# Nanobody variants against an acetyltransferase-like protein from Shewanella

Target, the Shewanella acetyltransferase-like protein: MLTESSCDLSPHPVLTLRVIQQNEKQTMTQETILHQADQQRFVLSIAGHDAVLEYQRQGDKVDFVRTFVPDPLRGQGVAGRLVRHGLEWAKSQQLAISASCWYVQKFL

Starting nanobody binder (numbered sequentially along the chain, as is the target): QVQLQESGGGSVQAGGSLTLSCAASGYTSGIFRMGWFRQAPGKENEGVAAILTIIGRTTYADSVKGRFTISRDNAKDTVYLRMNSLKPEDTAIYYCASEEELDDYGGSQRYWGQGTQVTVSS

Backbone model:
Amino acid sequence: MLTESSCDLSPHPVLTLRVIQQNEKQTMTQETILHQADQQRFVLSIAGHDAVLEYQRQGDKVDFVRTFVPDPLRGQGVAGRLVRHGLEWAKSQQLAISASCWYVQKFL
Amino acid sequence: QVQLQESGGGSVQAGGSLTLSCAASGYTSGIFRMGWFRQAPGKENEGVAAILTIIGRTTYADSVKGRFTISRDNAKDTVYLRMNSLKPEDTAIYYCASEEELDDYGGSQRYWGQGTQVTVSS
């Protein structure tokens, strides 16, 4: 099925993954996800870089529209952490969940 | 080390019921999906049932819909397969499978249990 292009994640590994990202991965998994509800997003900041999960809520419905992980944070499982957090929040709010973002759609 | 331990297999007469369980341990990230596959003698592996761990969506093979139910214990990393109205054609080795949290590229590692035998006699 065609995935929507509104998602900023690449389905393929980036070339620099093996060298730099693995060394940093072990030391940076401790940061806390912030929910910025007034901006309709969840943010995880690690070492000065921000990864985000954006959504659009209308009443009892929520659509997850964008998952973005900057290159320095790729390969550390950051996208999955963000999406898990966002979906658990949406469940706790009893929202009807949809996703325009192909990455989030895999969880649905 | 991720490990999956199945239990609950055995022999039952057609029309009977069994419940399989699978306990997951040893993962360092979350579990994305858990489920069951089966392999009957001389046949290929067949997906039987699966559950997405966050939203709880379940899927079933057409051959088991209405007879089998997959569920997950929210407090434990354990899934169950309740099998009702068993038929001889359900005879197979049943394998638990789990997929760890998706990586940043949409991929996941799948892990397998050792399998548990279910035998349904007429």

All structures and changes in binding described here were computed, and none was checked by experiment.

## 1. L52S/D104N

Predicted affinity increased with L52S/D104N. In CDR2, L52 had packed against target L108, whereas serine hydrogen-bonded to the backbone of target F107. In CDR3, D104 had bonded to the target backbone from G75 to A79, but asparagine made no stable contact.

The pose also shifted. Binder R33 gained hydrogen bonds to the backbone of target K106 and L108, and binder I55 reached target L87. Binder R57 lost its bond to target L108, and binder E101 left target G80 and its salt bridge with R84. The benefit may have come from this repositioning and could not be assigned to either replacement. The variant became the running best.

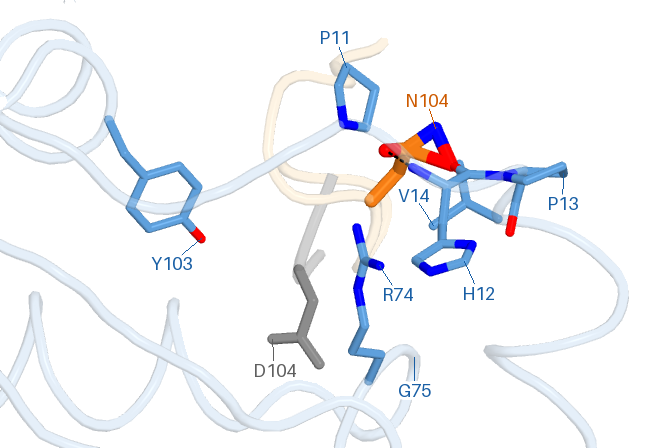
D104N near target P13, R74 and G75, with the old side chain in gray, the new one in orange and target residues in blue. Throughout, dashed lines are the polar contacts of just the one model drawn; a bond that most other predictions lack is treated as absent in the text.

## 2. R57K/Y105V

R57K/Y105V was predicted to bind worse than the running best. R57 in CDR2 had hydrogen-bonded to the backbone of target I97, a contact the shorter lysine did not maintain. Y105 in CDR3 had lain against target L9, V69, R74 and A79, while the smaller valine met only P11. Either loss could have contributed, and neither replacement was kept.

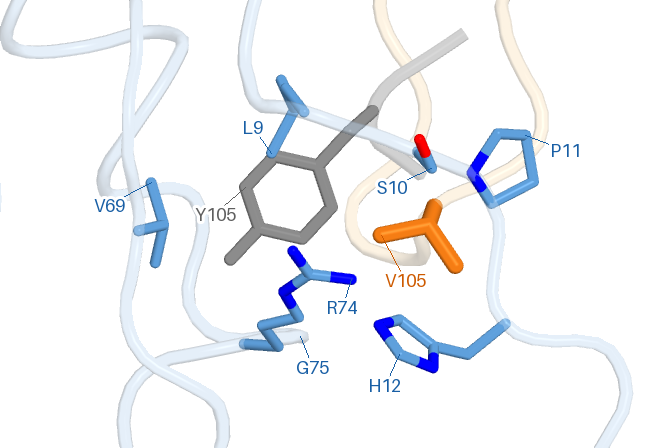
Y105V with target L9, P11, V69 and R74.

## 3. I55D

I55D produced a large predicted loss and was discarded. In CDR2, I55 had packed against target L87 and L108; with aspartate, the complex could not be modelled reliably. A carboxylate beside these leucines would probably shed water without finding a compensating partner.

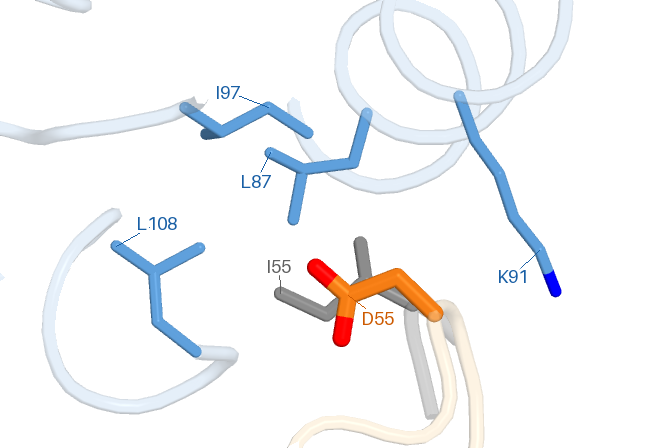
I55D, overlaid on the earlier design's pose, with target L87, K91, I97 and L108.

## 4. I55T/L102M

The I55T/L102M pair was expected to reduce affinity and was not retained. Threonine at 55 kept the contact with target L108 but not L87, and neighboring binder I54 lost its packing against target F107. At CDR3 position 102, neither leucine nor methionine engaged the target consistently. The smaller, more polar side chain at 55 was the likelier cause, although the replacements were not separated.

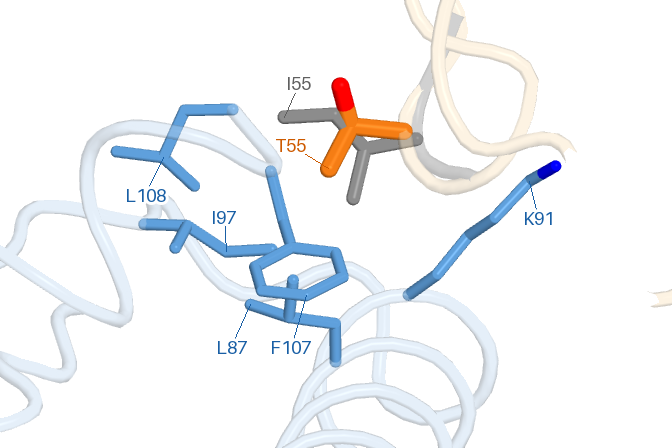
I55T with target L87, F107 and L108.

## 5. E101D

E101D, in CDR3, gave a predicted gain. Glutamate had hydrogen-bonded to target Y103 and packed against Y103 and F107. Aspartate preserved these interactions and added packing and a salt bridge with target K106, to which binder S108 also formed a hydrogen bond. Shortening the side chain by one methylene apparently placed the same charge better against the lysine. E101D joined L52S/D104N in the running best.

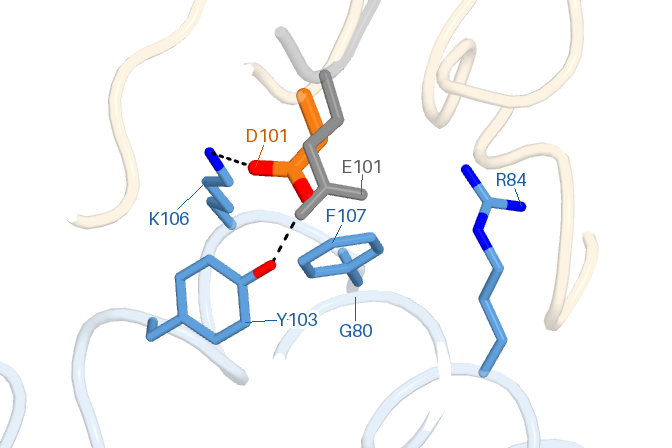
E101D with target Y103, K106 and F107.

## 6. F32D/G107Q

Predicted affinity decreased sharply with F32D/G107Q, and no dependable binding pose emerged. F32 in CDR1 had rested against target K106 and F107, and the backbone of G107 in CDR3 had bonded to target K106. Aspartate removed an aromatic packing surface, while glutamine may have crowded a close backbone approach. Their separate effects were unresolved, and both were dropped.

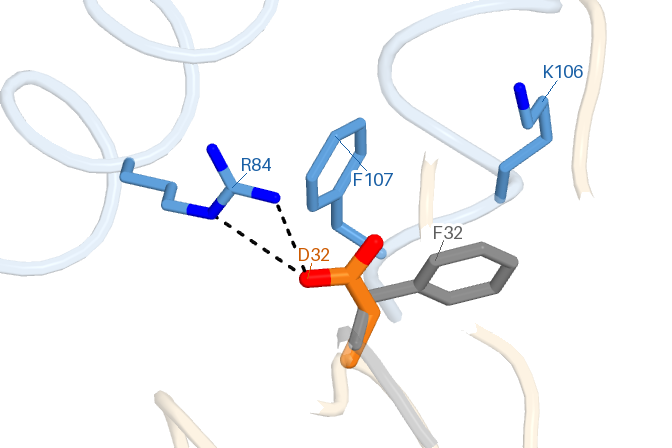
F32D with target R84, K106 and F107.

## 7. R33T

R33T was predicted to be very harmful and was set aside. The long arginine in CDR1 had hydrogen-bonded to the backbone of target K106, whereas threonine only grazed that residue. This suggested that position 33 needed a hydrogen-bond donor with enough reach to meet the target's main chain.

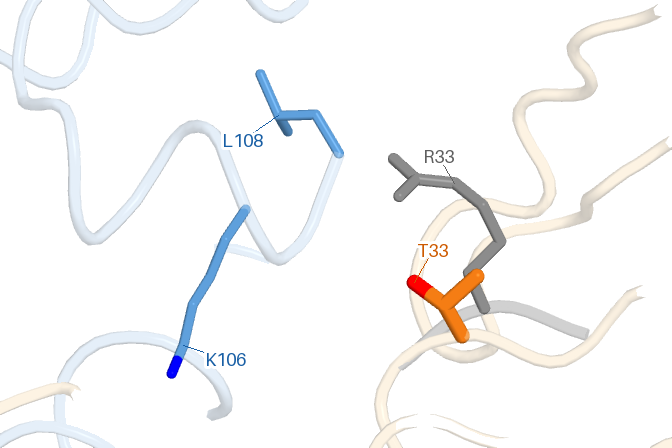
R33T with target K106 and L108.

## 8. S52P

A large predicted loss followed S52P, which was rejected. S52 had only marginal contact with target F107 and L108 in the running best, yet the proline variant could not be placed on the target with confidence. Lost contacts explained little here. Proline restricts the backbone and lacks an amide hydrogen, so it may have distorted CDR2.

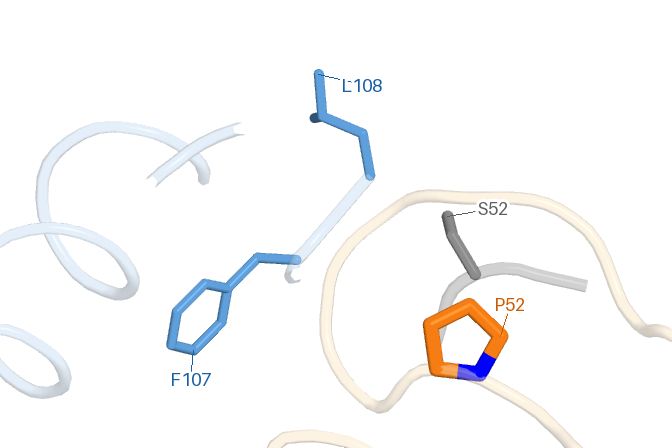
S52P with target F107 and L108.

## 9. G30A

G30A was predicted to be harmless, with affinity about unchanged. Glycine and alanine at this CDR1 position both hydrogen-bonded to target R84 through the binder backbone, which was probably why the added methyl group mattered little. The running best kept G30.

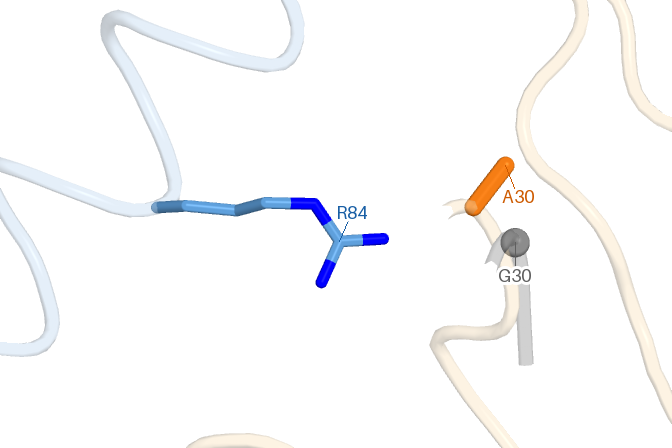
G30A with target R84.

## 10. Y105D

Y105D left predicted affinity essentially level. In the running best, Y105 now packed against target S10, P11 and R74; aspartate merely brushed S10, P11, H12 and W102. The ring's packing therefore appeared dispensable, which pointed to R57K as the likelier source of the loss in variant 2 without proving it. Y105 stayed.

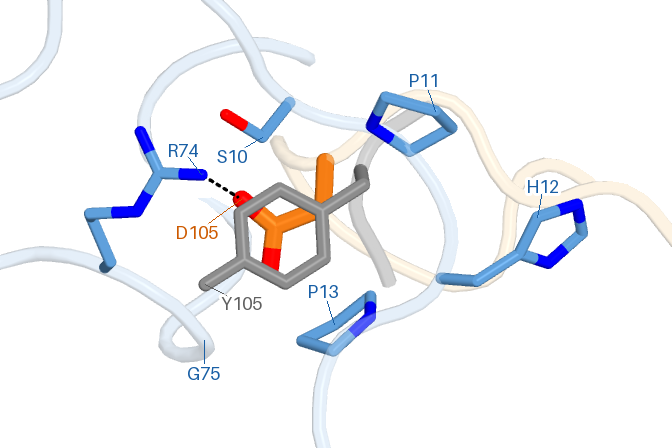
Y105D with target S10, P11, H12 and R74.

## 11. G106Q/S108L

The CDR3 variant G106Q/S108L was predicted to bind far worse. The backbone of G106 and the residue S108 had both hydrogen-bonded to target K106. Glutamine instead packed against target P11, and leucine had no lasting contact. New packing between binder Y105 and target L9 apparently did not compensate for the polar partners withdrawn from the lysine. The pair was not carried forward.

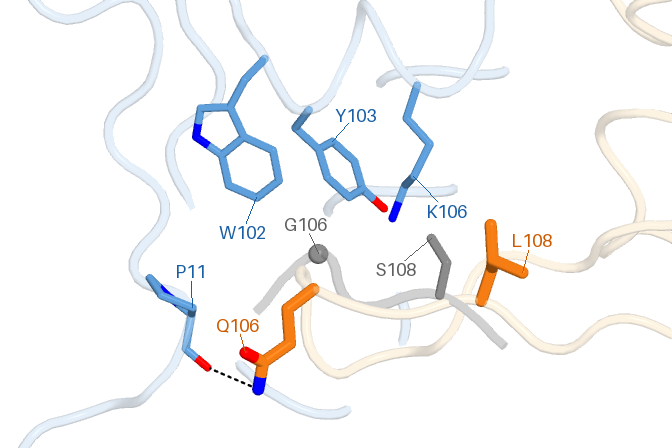
G106Q/S108L with target P11, W102, Y103 and K106.

## 12. I54T/D101S

I54T/D101S was expected to reduce affinity greatly. In CDR2, threonine kept isoleucine's packing against target R84 and L87 and its backbone bond to K91, and added packing and a hydrogen bond with F107. Serine at 101, however, lost the salt bridge to target K106 and the surrounding packing, making only a backbone bond to Y103.

The pose moved, giving binder S29 a bond to target G77 and binder T53 bonds to target R84, but breaking those from binder G30, R33 and R57 to target R84, K106 and I97, respectively. Losing the acid was a plausible cause, though it was not isolated. The running best stood.

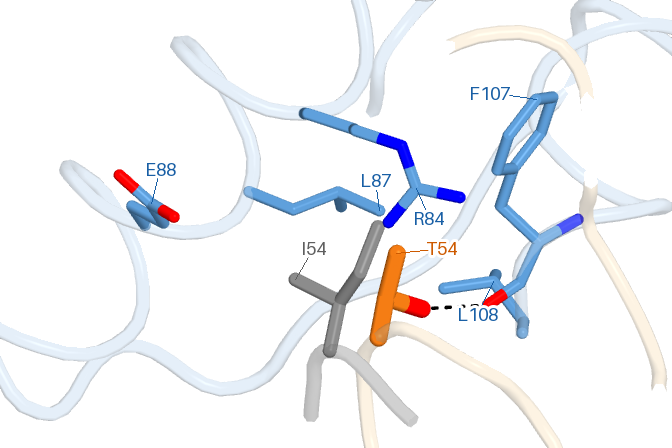
I54T with target R84, L87 and F107.

## 13. R57M/D101W

With R57M/D101W, predicted affinity decreased steeply and the modelled complex became unreliable. Methionine could not reproduce arginine's side-chain hydrogen bond to the backbone of target I97. Tryptophan put a bulky, neutral ring where aspartate had fitted among target Y103, K106 and F107 and paired with the lysine. Either replacement could have been responsible, and neither was adopted.

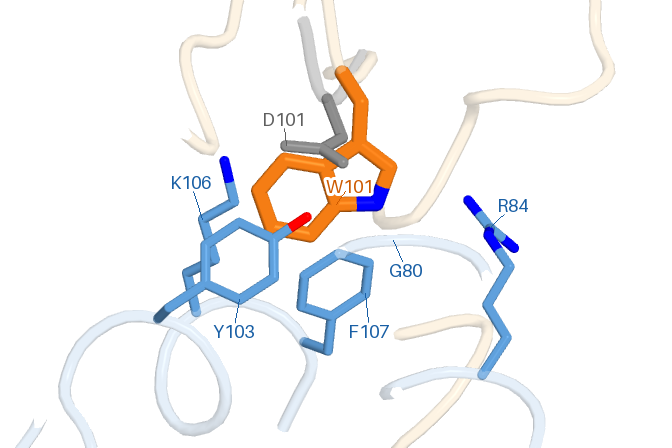
D101W, overlaid on the earlier design's pose, with target Y103, K106 and F107.

## 14. D103G/G107S

D103G/G107S made little predicted difference and did not displace the running best. In CDR3, D103 had packed against target G75, while glycine lay only lightly against Q76 and G77. Serine at 107 preserved glycine's backbone bond to target K106. Unless opposing effects cancelled, the acid at 103 contributed little and position 107 had room for a small side chain.

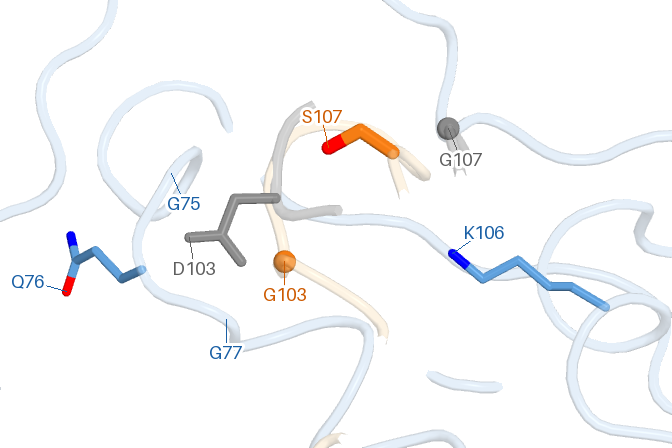
D103G/G107S with target G75, Q76, G77 and K106.

## 15. I54L/S108R

I54L/S108R was predicted to be strongly harmful and was discarded. Leucine at 54 retained the contacts with target R84 and K91 but exchanged L87 for F107, and binder I31 lost a backbone bond to target R84. At 108, serine's hydrogen bond to target K106 gave way to a positive charge close to that lysine. Repulsion was a reasonable explanation, although altered packing at 54 may have added to it.

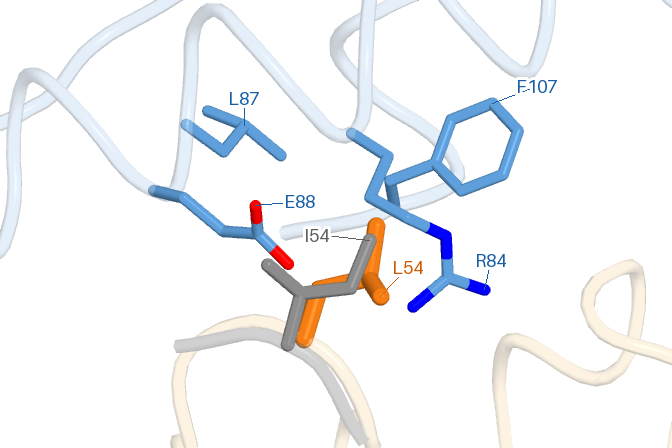
I54L with target R84, L87 and F107.

## 16. S29Y/I55L

S29Y/I55L was expected to enhance affinity. Tyrosine at CDR1 position 29 made the same backbone bond to target R84 as serine. I55 had by then packed only against target L108, whereas leucine also reached K91 and I97. Binder S52 gained a hydrogen bond to the backbone of target L108, and binder N104 gained packing against target V69 and a bond to the backbone of A79. Leucine's different branching may have fitted the nonpolar patch better, but the gain could be credited only to the pair, which entered the running best.

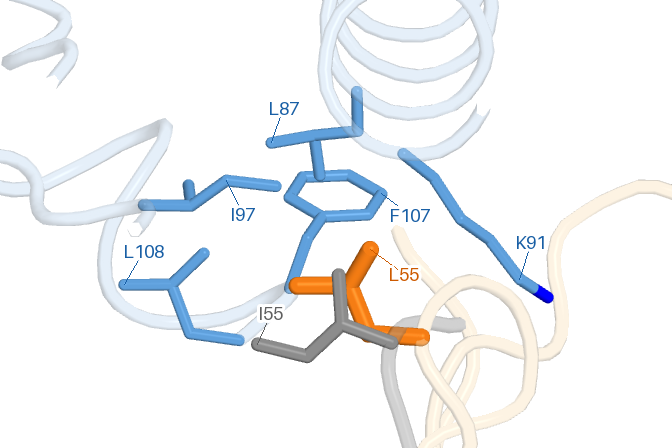
I55L with target K91, I97 and L108.

## The final design and what the target favors

The best design overall carried S29Y/L52S/I55L/E101D/D104N. It was predicted to bind far better than the starting nanobody, with a confidently modelled interface.

Final sequence: QVQLQESGGGSVQAGGSLTLSCAASGYTYGIFRMGWFRQAPGKENEGVAAISTILGRTTYADSVKGRFTISRDNAKDTVYLRMNSLKPEDTAIYYCASEEDLDNYGGSQRYWGQGTQVTVSS

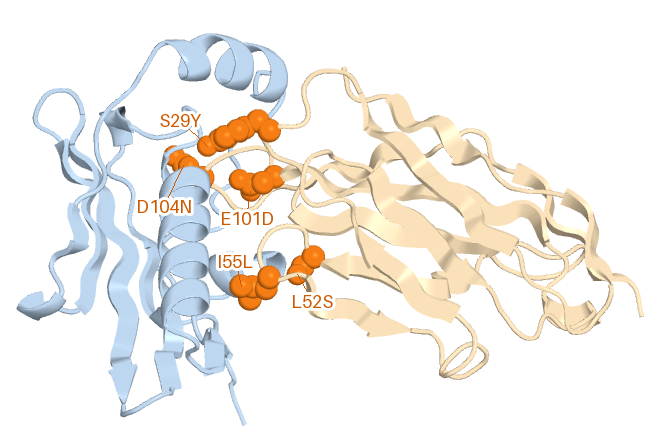
The whole final complex, with the target in pale blue, the binder in pale orange and side chains that differ from the start as orange spheres.

The predictions favored a binder organized around target Y103, K106 and F107. The clearest preferences, each from a single replacement, were a short acid at binder 101 to pair with K106 and a long donor, arginine, at 33 to reach its backbone. Paired replacements also supported an aromatic residue at 32, glycine at 106, glycine or serine at 107 and serine at 108.

At target L87, I97 and L108, the predictions favored aliphatic side chains in CDR2: isoleucine at 54 and leucine at 55. These were flanked by S52 and R57, which bonded to the target backbone. Binder 29 and 30 held target R84 through their main chain, and N104 ultimately contacted target V69, L73, R74, V78 and A79, although its own contribution was never isolated. Binder positions 30, 103 and 105 appeared tolerant of the replacements that left predicted affinity level.

The predictions argued against an acid at binder 55, proline at 52 and a short side chain at 33. With less certainty, they also disfavored removing the acid at 101, replacing R57, or bringing bulky or positively charged side chains close to target K106.